The target is the PTS system sorbose subfamily IIB component from Holdemania.

Target sequence: MIRQVSVDDRLLHGQVAFYWTSYYNLDMILVLNDEAANDEFTKMILGLAKPREVRLQIAEVEAGFEIVRRQLESPDNVLIIVGSLFDANQVLEHFRELKTLNLGGLRMRPNGKVLNERTALTSEDIAICRRLLERKITITVRHSPEVAESLLTESVLKQL

Starting minibinder sequence: MIKLDLSGFTPEEQRRLRRIADLLDDLQEIKSTDPDLFARFEVTPEDLDNAVRALDEYRRRRQ

Predicted complex (target, then binder):
Amino acid sequence: MIRQVSVDDRLLHGQVAFYWTSYYNLDMILVLNDEAANDEFTKMILGLAKPREVRLQIAEVEAGFEIVRRQLESPDNVLIIVGSLFDANQVLEHFRELKTLNLGGLRMRPNGKVLNERTALTSEDIAICRRLLERKITITVRHSPEVAESLLTESVLKQL
Amino acid sequence: MIKLDLSGFTPEEQRRLRRIADLLDDLQEIKSTDPDLFARFEVTPEDLDNAVRALDEYRRRRQ
């Protein structure tokens, strides 16, 4: 069961990984990121930051689709992490069963619009979010289960 | 905090190396402020020390 698809440009970090693991009783974290999947040093370091009880797998986005397909049919609790809204959109386009997306964190980039303390959206990000909302995908904004969830709506996007 | 001189790296390389450094900084902080939580991560103190040295060595080879 895919418990969440989350966008976080830090991929896997600190206490947040532990809090999500406890919140969903995770069996597996799946990181879909082409850069990380092709860098052995990055993979080693991400492996050090995982909770002991959770399996970590790091794959390229497209190559990872077969893993996602198997996990959709599995009783395992899985968190999917992508590093960008572009990659999130690819996952959600390929798996129409997935109806939610979480924004865990996206650092400021040139010409970005601040959504909150941890998330800024570029014009491209905003366009992707609009397309996802038109598909009736629920977009949540929550960097940790320790904080209240909020929704990213078209009304919020218009104010950016 | 891990200090990296990233001059000479491309913007993409700088972003990647900064992400790694930030992750190691997070683990070092957890180790010092909440050792019981630190013990629940895969990493050991020796692994963390080795990772920090490996990052600095990687940087030096590329300059």

No experiment stands behind these structures or binding outcomes; all are predictions.

We begin with Ala39Glu/Glu42Trp/Asp47Phe, which is expected to weaken binding greatly. In the starting binder, Ala39 makes a backbone hydrogen bond to target Arg52, Glu42 holds target Lys50 through a salt bridge and a backbone hydrogen bond, and Asp47 rests on target Leu48. The mutant has no reliable bound structure. Losing the salt bridge or adding bulky rings could be responsible, but the effects cannot be separated. The starting design remains the incumbent, our best so far.

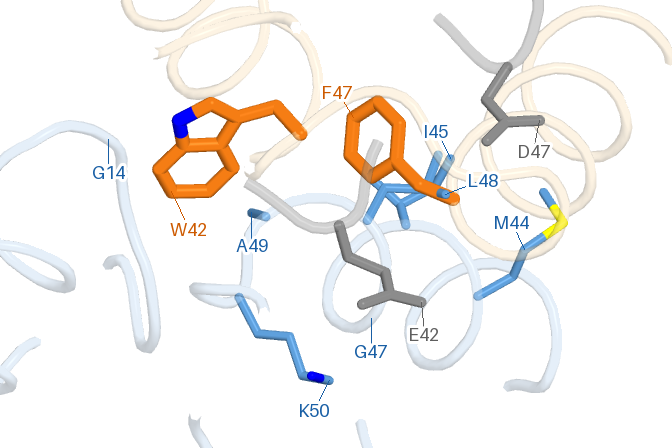
Glu42Trp and Asp47Phe, overlaid on the earlier pose near target Leu48 and Lys50, with old side chains gray, new ones orange and target residues blue. Only one of the repeated predictions is pictured each time, with dashes for its possible hydrogen bonds; the text goes by what most predictions agree on, which may be fewer bonds.

In the Ile30Lys mutant, the binder's predicted hold on the target is far weaker. Binder Ile30 lies against target Gly14 and Gln15, whereas with lysine no convincing complex emerges. A likely reason is the cost of stripping water from a charged group at a close-packed site.

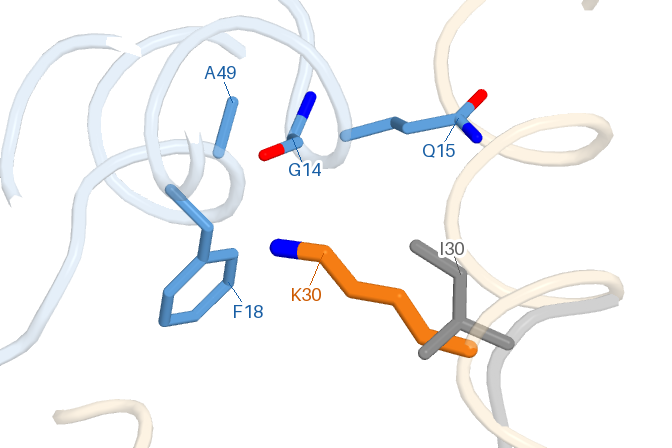
Ile30Lys beside target Gly14, Gln15 and Phe18.

With Arg40Lys applied, predicted binding is roughly maintained. Either residue leans on target Phe18 and pairs its backbone with that of target Arg52, so arginine's guanidinium group seems dispensable. Binder Leu23 picks up a contact with target His13, but the incumbent stays.

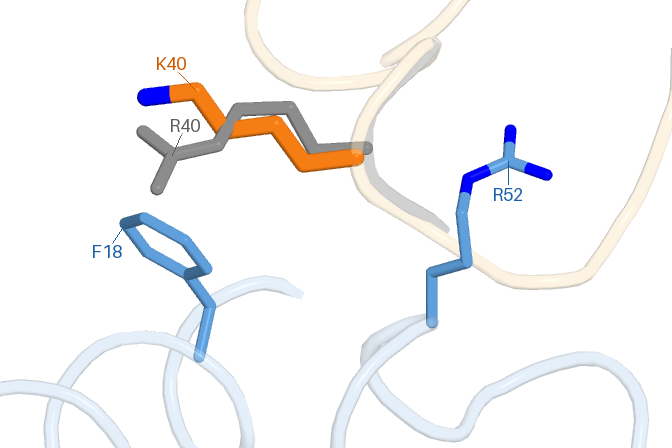
Arg40Lys with target Phe18 and Arg52.

According to the prediction, the Asp25Asn/Arg40Lys/Phe41Val/Glu42Asp mutant binds much worse than the incumbent, and its position on the target is uncertain. Binder Asp25 has no lasting contact to lose, and Arg40Lys is tolerated alone. Suspicion therefore falls on the binder's loop: valine may not fill the space Phe41 occupies against target Gly14 and Ala49, and the shorter Asp42 may not reach target Lys50.

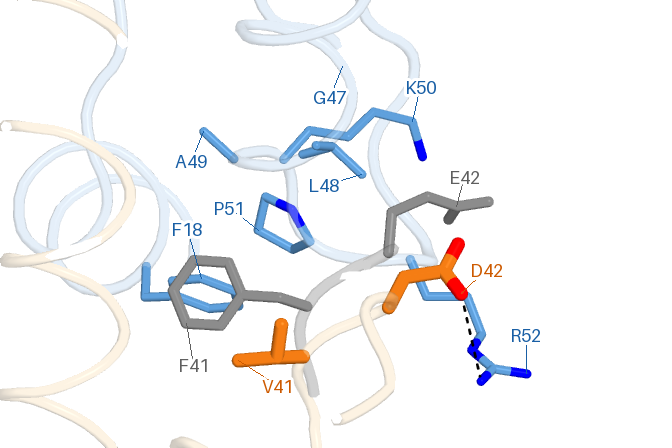
Phe41Val and Glu42Asp near target Ala49, Lys50 and Arg52.

With Arg19Val in place, the binder is predicted to outperform the incumbent. Arg19, in the binder's first helix, contacts target Arg10 and Leu11, hydrogen bonds to the backbone of target Asp9 and forms a salt bridge with target Glu35. Valine keeps only the Arg10 contact. Elsewhere, binder Glu12 settles against target Glu35 and binder Asp26 gains a hydrogen bond to the backbone of target Gly14. Perhaps a compact, neutral neighbor suits the target's positive Arg10 well enough to outweigh the lost polar bonds. We carry Val19 forward.

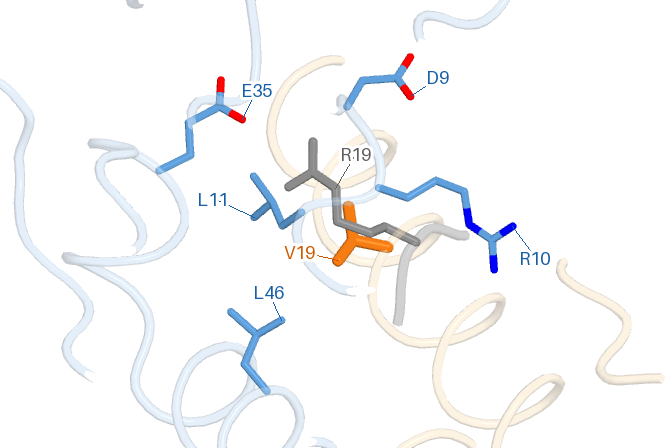
Arg19Val among target Asp9, Arg10, Leu11 and Glu35.

According to the structural model, Arg15Leu/Arg16Val/Asp26Trp/Ala51Leu sharply decreases binding. Binder Arg15, Arg16 and Asp26 form salt bridges with target Glu35, Asp39 and Arg10 respectively, while binder Ala51 just grazes target Phe41, Ile45 and Leu48. The mutant gives up those charges and adds bulk at 26 and 51. Without a dependable complex, we cannot tell which matters more.

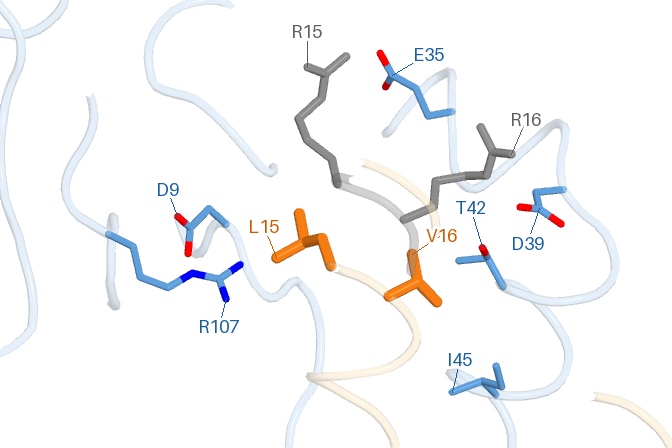
Arg15Leu and Arg16Val near target Glu35 and Asp39.

The expectation for Asp26Ser is that it weakens binding. Binder Asp26 has a salt bridge to target Arg10 and a hydrogen bond to the backbone of target Gly14; serine merely brushes Gly14. Those lost bonds plausibly explain the decline, and the incumbent keeps its aspartate.

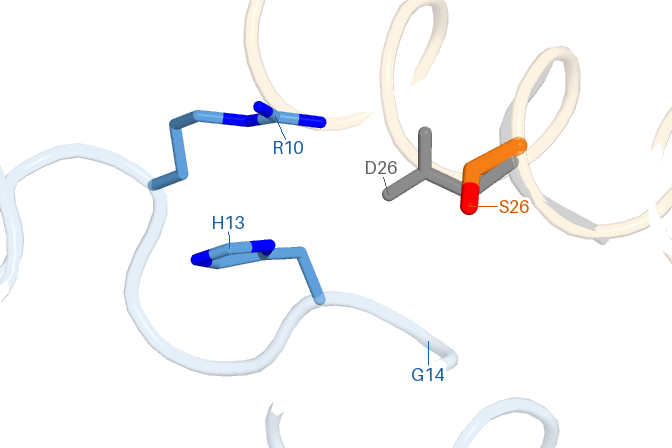
Asp26Ser with target Arg10, His13 and Gly14.

In the Glu12Thr/Asp26Thr/Ile30Leu/Val43Thr mutant, the computed hold on the target is much weaker, with no clear binding mode. Binder Thr26 cannot keep the salt bridge to target Arg10, and binder Thr43 puts a hydroxyl where valine meets the nonpolar target Leu48. Either could hurt, though the changes beside target Glu35 (position 12) and Gln15 (position 30) may also contribute.

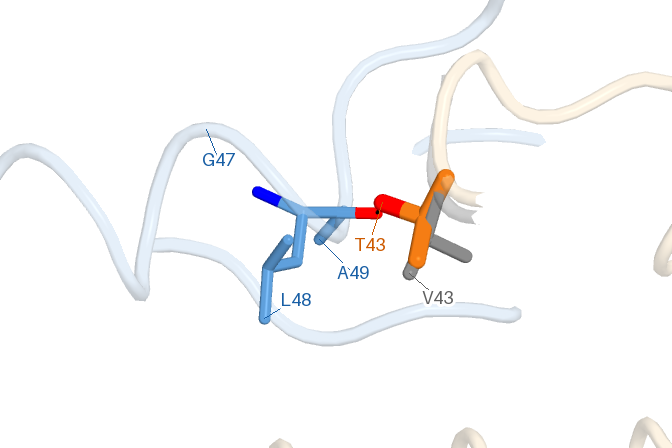
Val43Thr beside target Gly47, Leu48 and Ala49.

With Glu12Gln/Leu23Phe/Arg40Gly applied, modelled binding is greatly reduced. Binder Leu23 nestles among target Leu12, Ile45, Leu46 and Ala49, where phenylalanine may be too large. Glycine at binder position 40 removes the side chain lying on target Phe18 and may loosen the second helix, while Gln12 removes a like charge near target Glu35. The mutant cannot be placed with confidence, so the cause stays open.

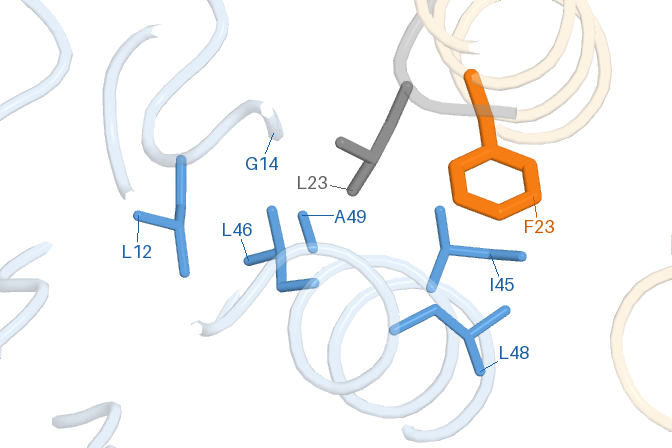
Leu23Phe among target Leu12, Ile45, Leu46 and Ala49.

The prediction has the Arg16Leu mutant binding better than the incumbent. Binder Arg16 touches target Glu35 and Asp39 and forms a salt bridge with the latter. Leucine still touches both and adds target Ala36. Snugger nonpolar packing on this target helix apparently outweighs the loss of that bridge, and of another between binder Asp22 and target Arg107. Leu16 is kept.

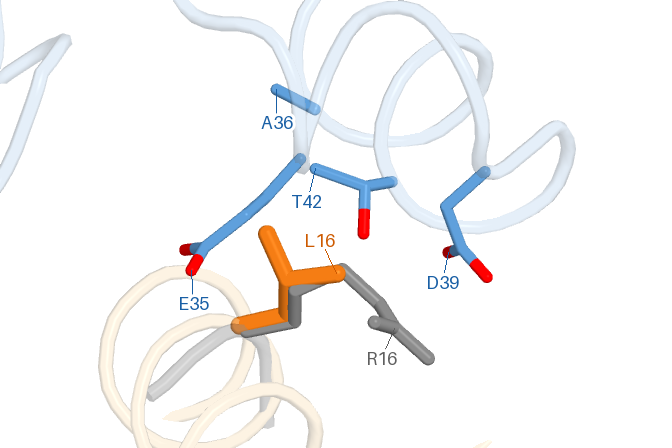
Arg16Leu against target Glu35, Ala36 and Asp39.

With Glu12Thr/Phe41Met/Glu42Asn/Asp47Glu in place, the binder beats the incumbent in the calculation. Binder Thr12 hydrogen bonds to target Glu35, where two negative charges previously sat close together. In the binder's loop, Met41 keeps the contacts with target Gly14 and Arg52 but loses Ala49. Binder Asn42 trades the salt bridge to target Lys50 for a hydrogen bond to the backbone of target Gly47, while preserving its backbone pairing with Lys50. Binder Glu47 stays on target Leu48, and binder Arg18 now meets target Arg107. Relief of repulsion is an attractive explanation, but no substitution is isolated. All four go forward.

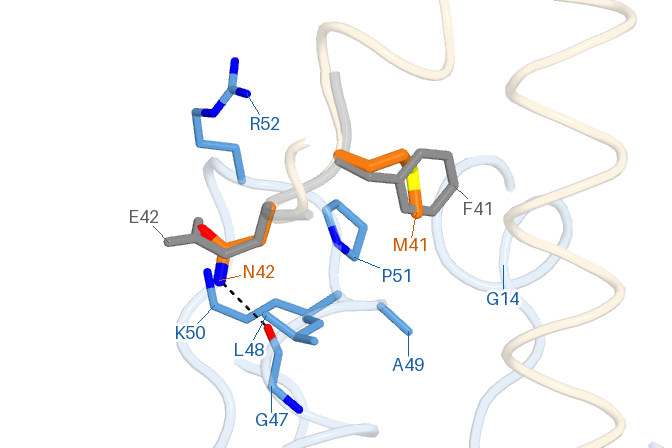
Phe41Met and Glu42Asn with target Gly14, Gly47, Lys50 and Arg52.

In the structural model, Leu24Phe decreases binding severely. Binder Leu24 sits against target Ile45, and the mutant finds no trustworthy fit. Both side chains are hydrophobic, so the trouble is probably the ring's size or shape.

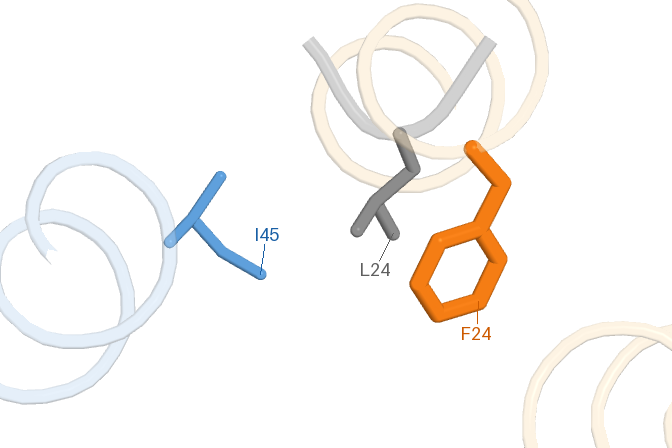
Leu24Phe next to target Ile45.

Asp22Ser/Leu23Ala/Ile30Leu is expected to strengthen binding. Binder Ser22 still touches target Arg10 but lacks the salt bridges that Asp22 makes in the current incumbent, to target Arg10 and once again Arg107. Binder Ala23 only skims the hydrophobic patch that leucine filled, and binder Leu30 keeps target Gln15 but loses Gly14. Elsewhere, binder Leu37 and Met41 gain target Tyr19 and Pro51 respectively, and binder Asp26 loses its bridge to target Arg10. With so many losses, the contacts do not readily explain the gain; a smaller residue 23 may let the helix settle differently. This mutant becomes the incumbent.

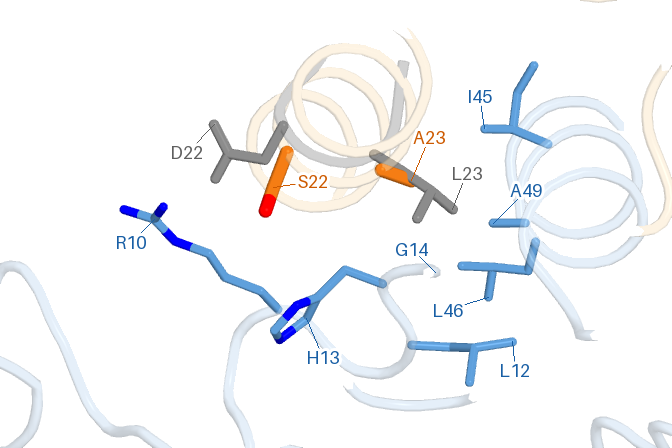
Leu23Ala and Asp22Ser near target Arg10, Leu12, Ile45 and Ala49.

In the Ser7Arg/Asp26Ser/Leu55Phe mutant, the binder's modelled hold is stronger. Binder position 7 makes no persistent contact before or after, and Phe55, in the third helix, takes over leucine's contact with target Phe41, possibly with favorable aromatic packing. Binder Ser26 stays against target His13 and keeps the hydrogen bond to the backbone of target Gly14, though not Gln15. Binder Leu27 and Asn42 gain contacts with target Leu48, and binder Tyr58 hydrogen bonds to target Asp39. Recall that Asp26Ser alone was unfavorable. Here the bridge to target Arg10 is already gone, so serine may cost less, or its companions may compensate. We keep all three.

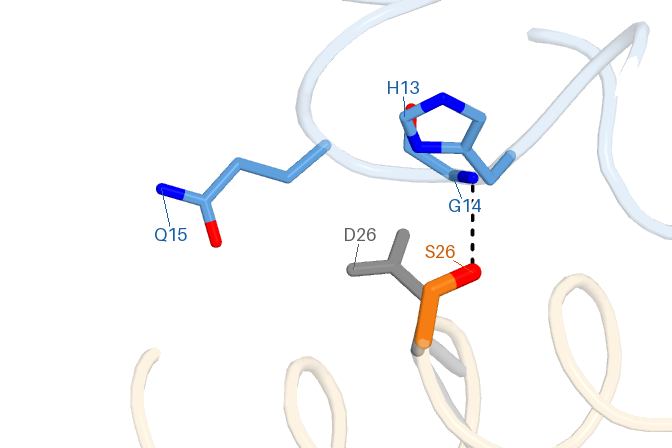
Asp26Ser with target His13, Gly14 and Gln15.

With Asp49Glu applied, predicted binding is drastically reduced. Asp49, in the binder's third helix, has no stable contact with the target, yet the mutant yields no credible complex. The contacts do not explain this result.

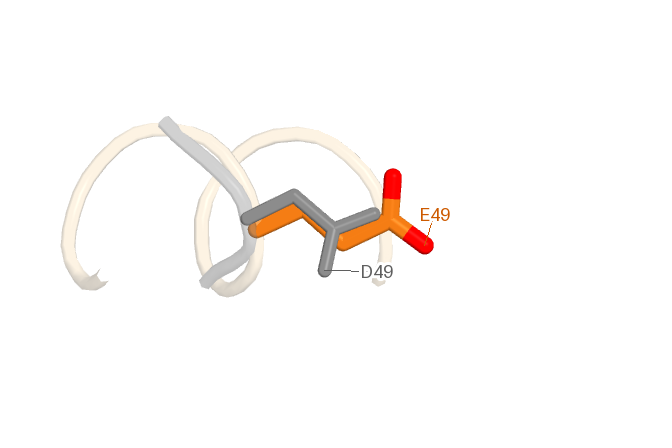
Asp49Glu, with no target residue close enough to draw.

According to the prediction, the Arg40His mutant binds about as well as the incumbent. Like lysine before it, histidine preserves the contact with target Phe18 and the backbone pairing with target Arg52. Binder Leu30 gains target Gly14, binder Asn42 loses target Leu48, and we retain Arg40.

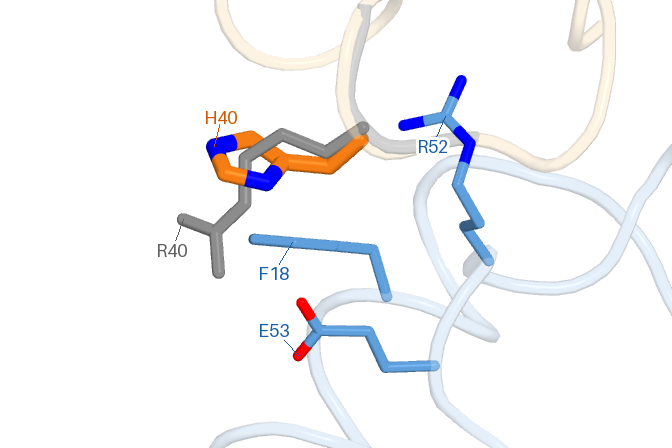
Arg40His with target Phe18, Arg52 and Glu53.

The best design overall is thus the incumbent, Ser7Arg/Glu12Thr/Arg16Leu/Arg19Val/Asp22Ser/Leu23Ala/Asp26Ser/Ile30Leu/Phe41Met/Glu42Asn/Asp47Glu/Leu55Phe. It is predicted to bind far better than the starting design, with a confidently modelled interface.

Final sequence: MIKLDLRGFTPTEQRLLRVIASALDSLQELKSTDPDLFARMNVTPEELDNAVRAFDEYRRRRQ

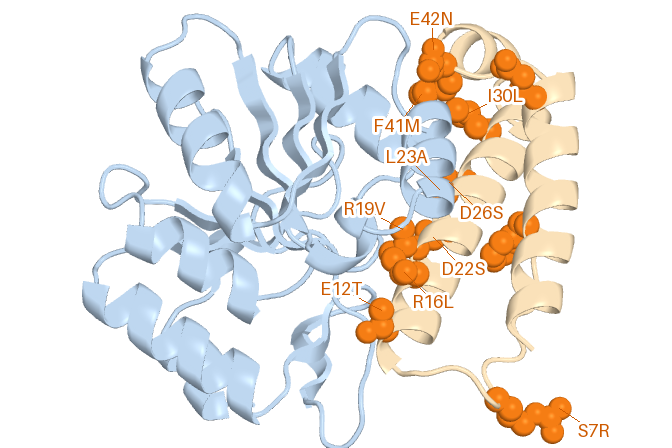
The whole final complex, with the target pale blue, the binder pale orange and side chains that differ from the start as orange spheres.

What does this target want? Along the binder's first helix, the predictions favor aliphatic side chains at 16, 19, 20, 24, 27 and 30, covering a target surface that includes Thr42, Ile45, Leu46, Ala49 and Gln15. They favor small residues at binder positions 22, 23 and 26, at least in combination with other changes, and a neutral hydrogen-bonding residue at 12, which joins binder Arg15 in engaging target Glu35.

Binder positions 39 to 42 hold the target's Lys50 to Arg52 loop through backbone hydrogen bonds. Methionine and asparagine suit 41 and 42, and position 40 accepts arginine, lysine or histidine against target Phe18. Hydrophobic contacts complete the interface: binder Leu37 on target Phe18 and Tyr19, binder Val43 on target Leu48, and binder Ala54, Phe55 and Tyr58 on target Phe41.

The predictions disfavor lysine at binder position 30, phenylalanine at 24 and possibly 23, glutamate at 49, and removing Asp26 while it still pairs with target Arg10. At 16 and 19, they prefer nonpolar packing to arginine, even at the price of a salt bridge.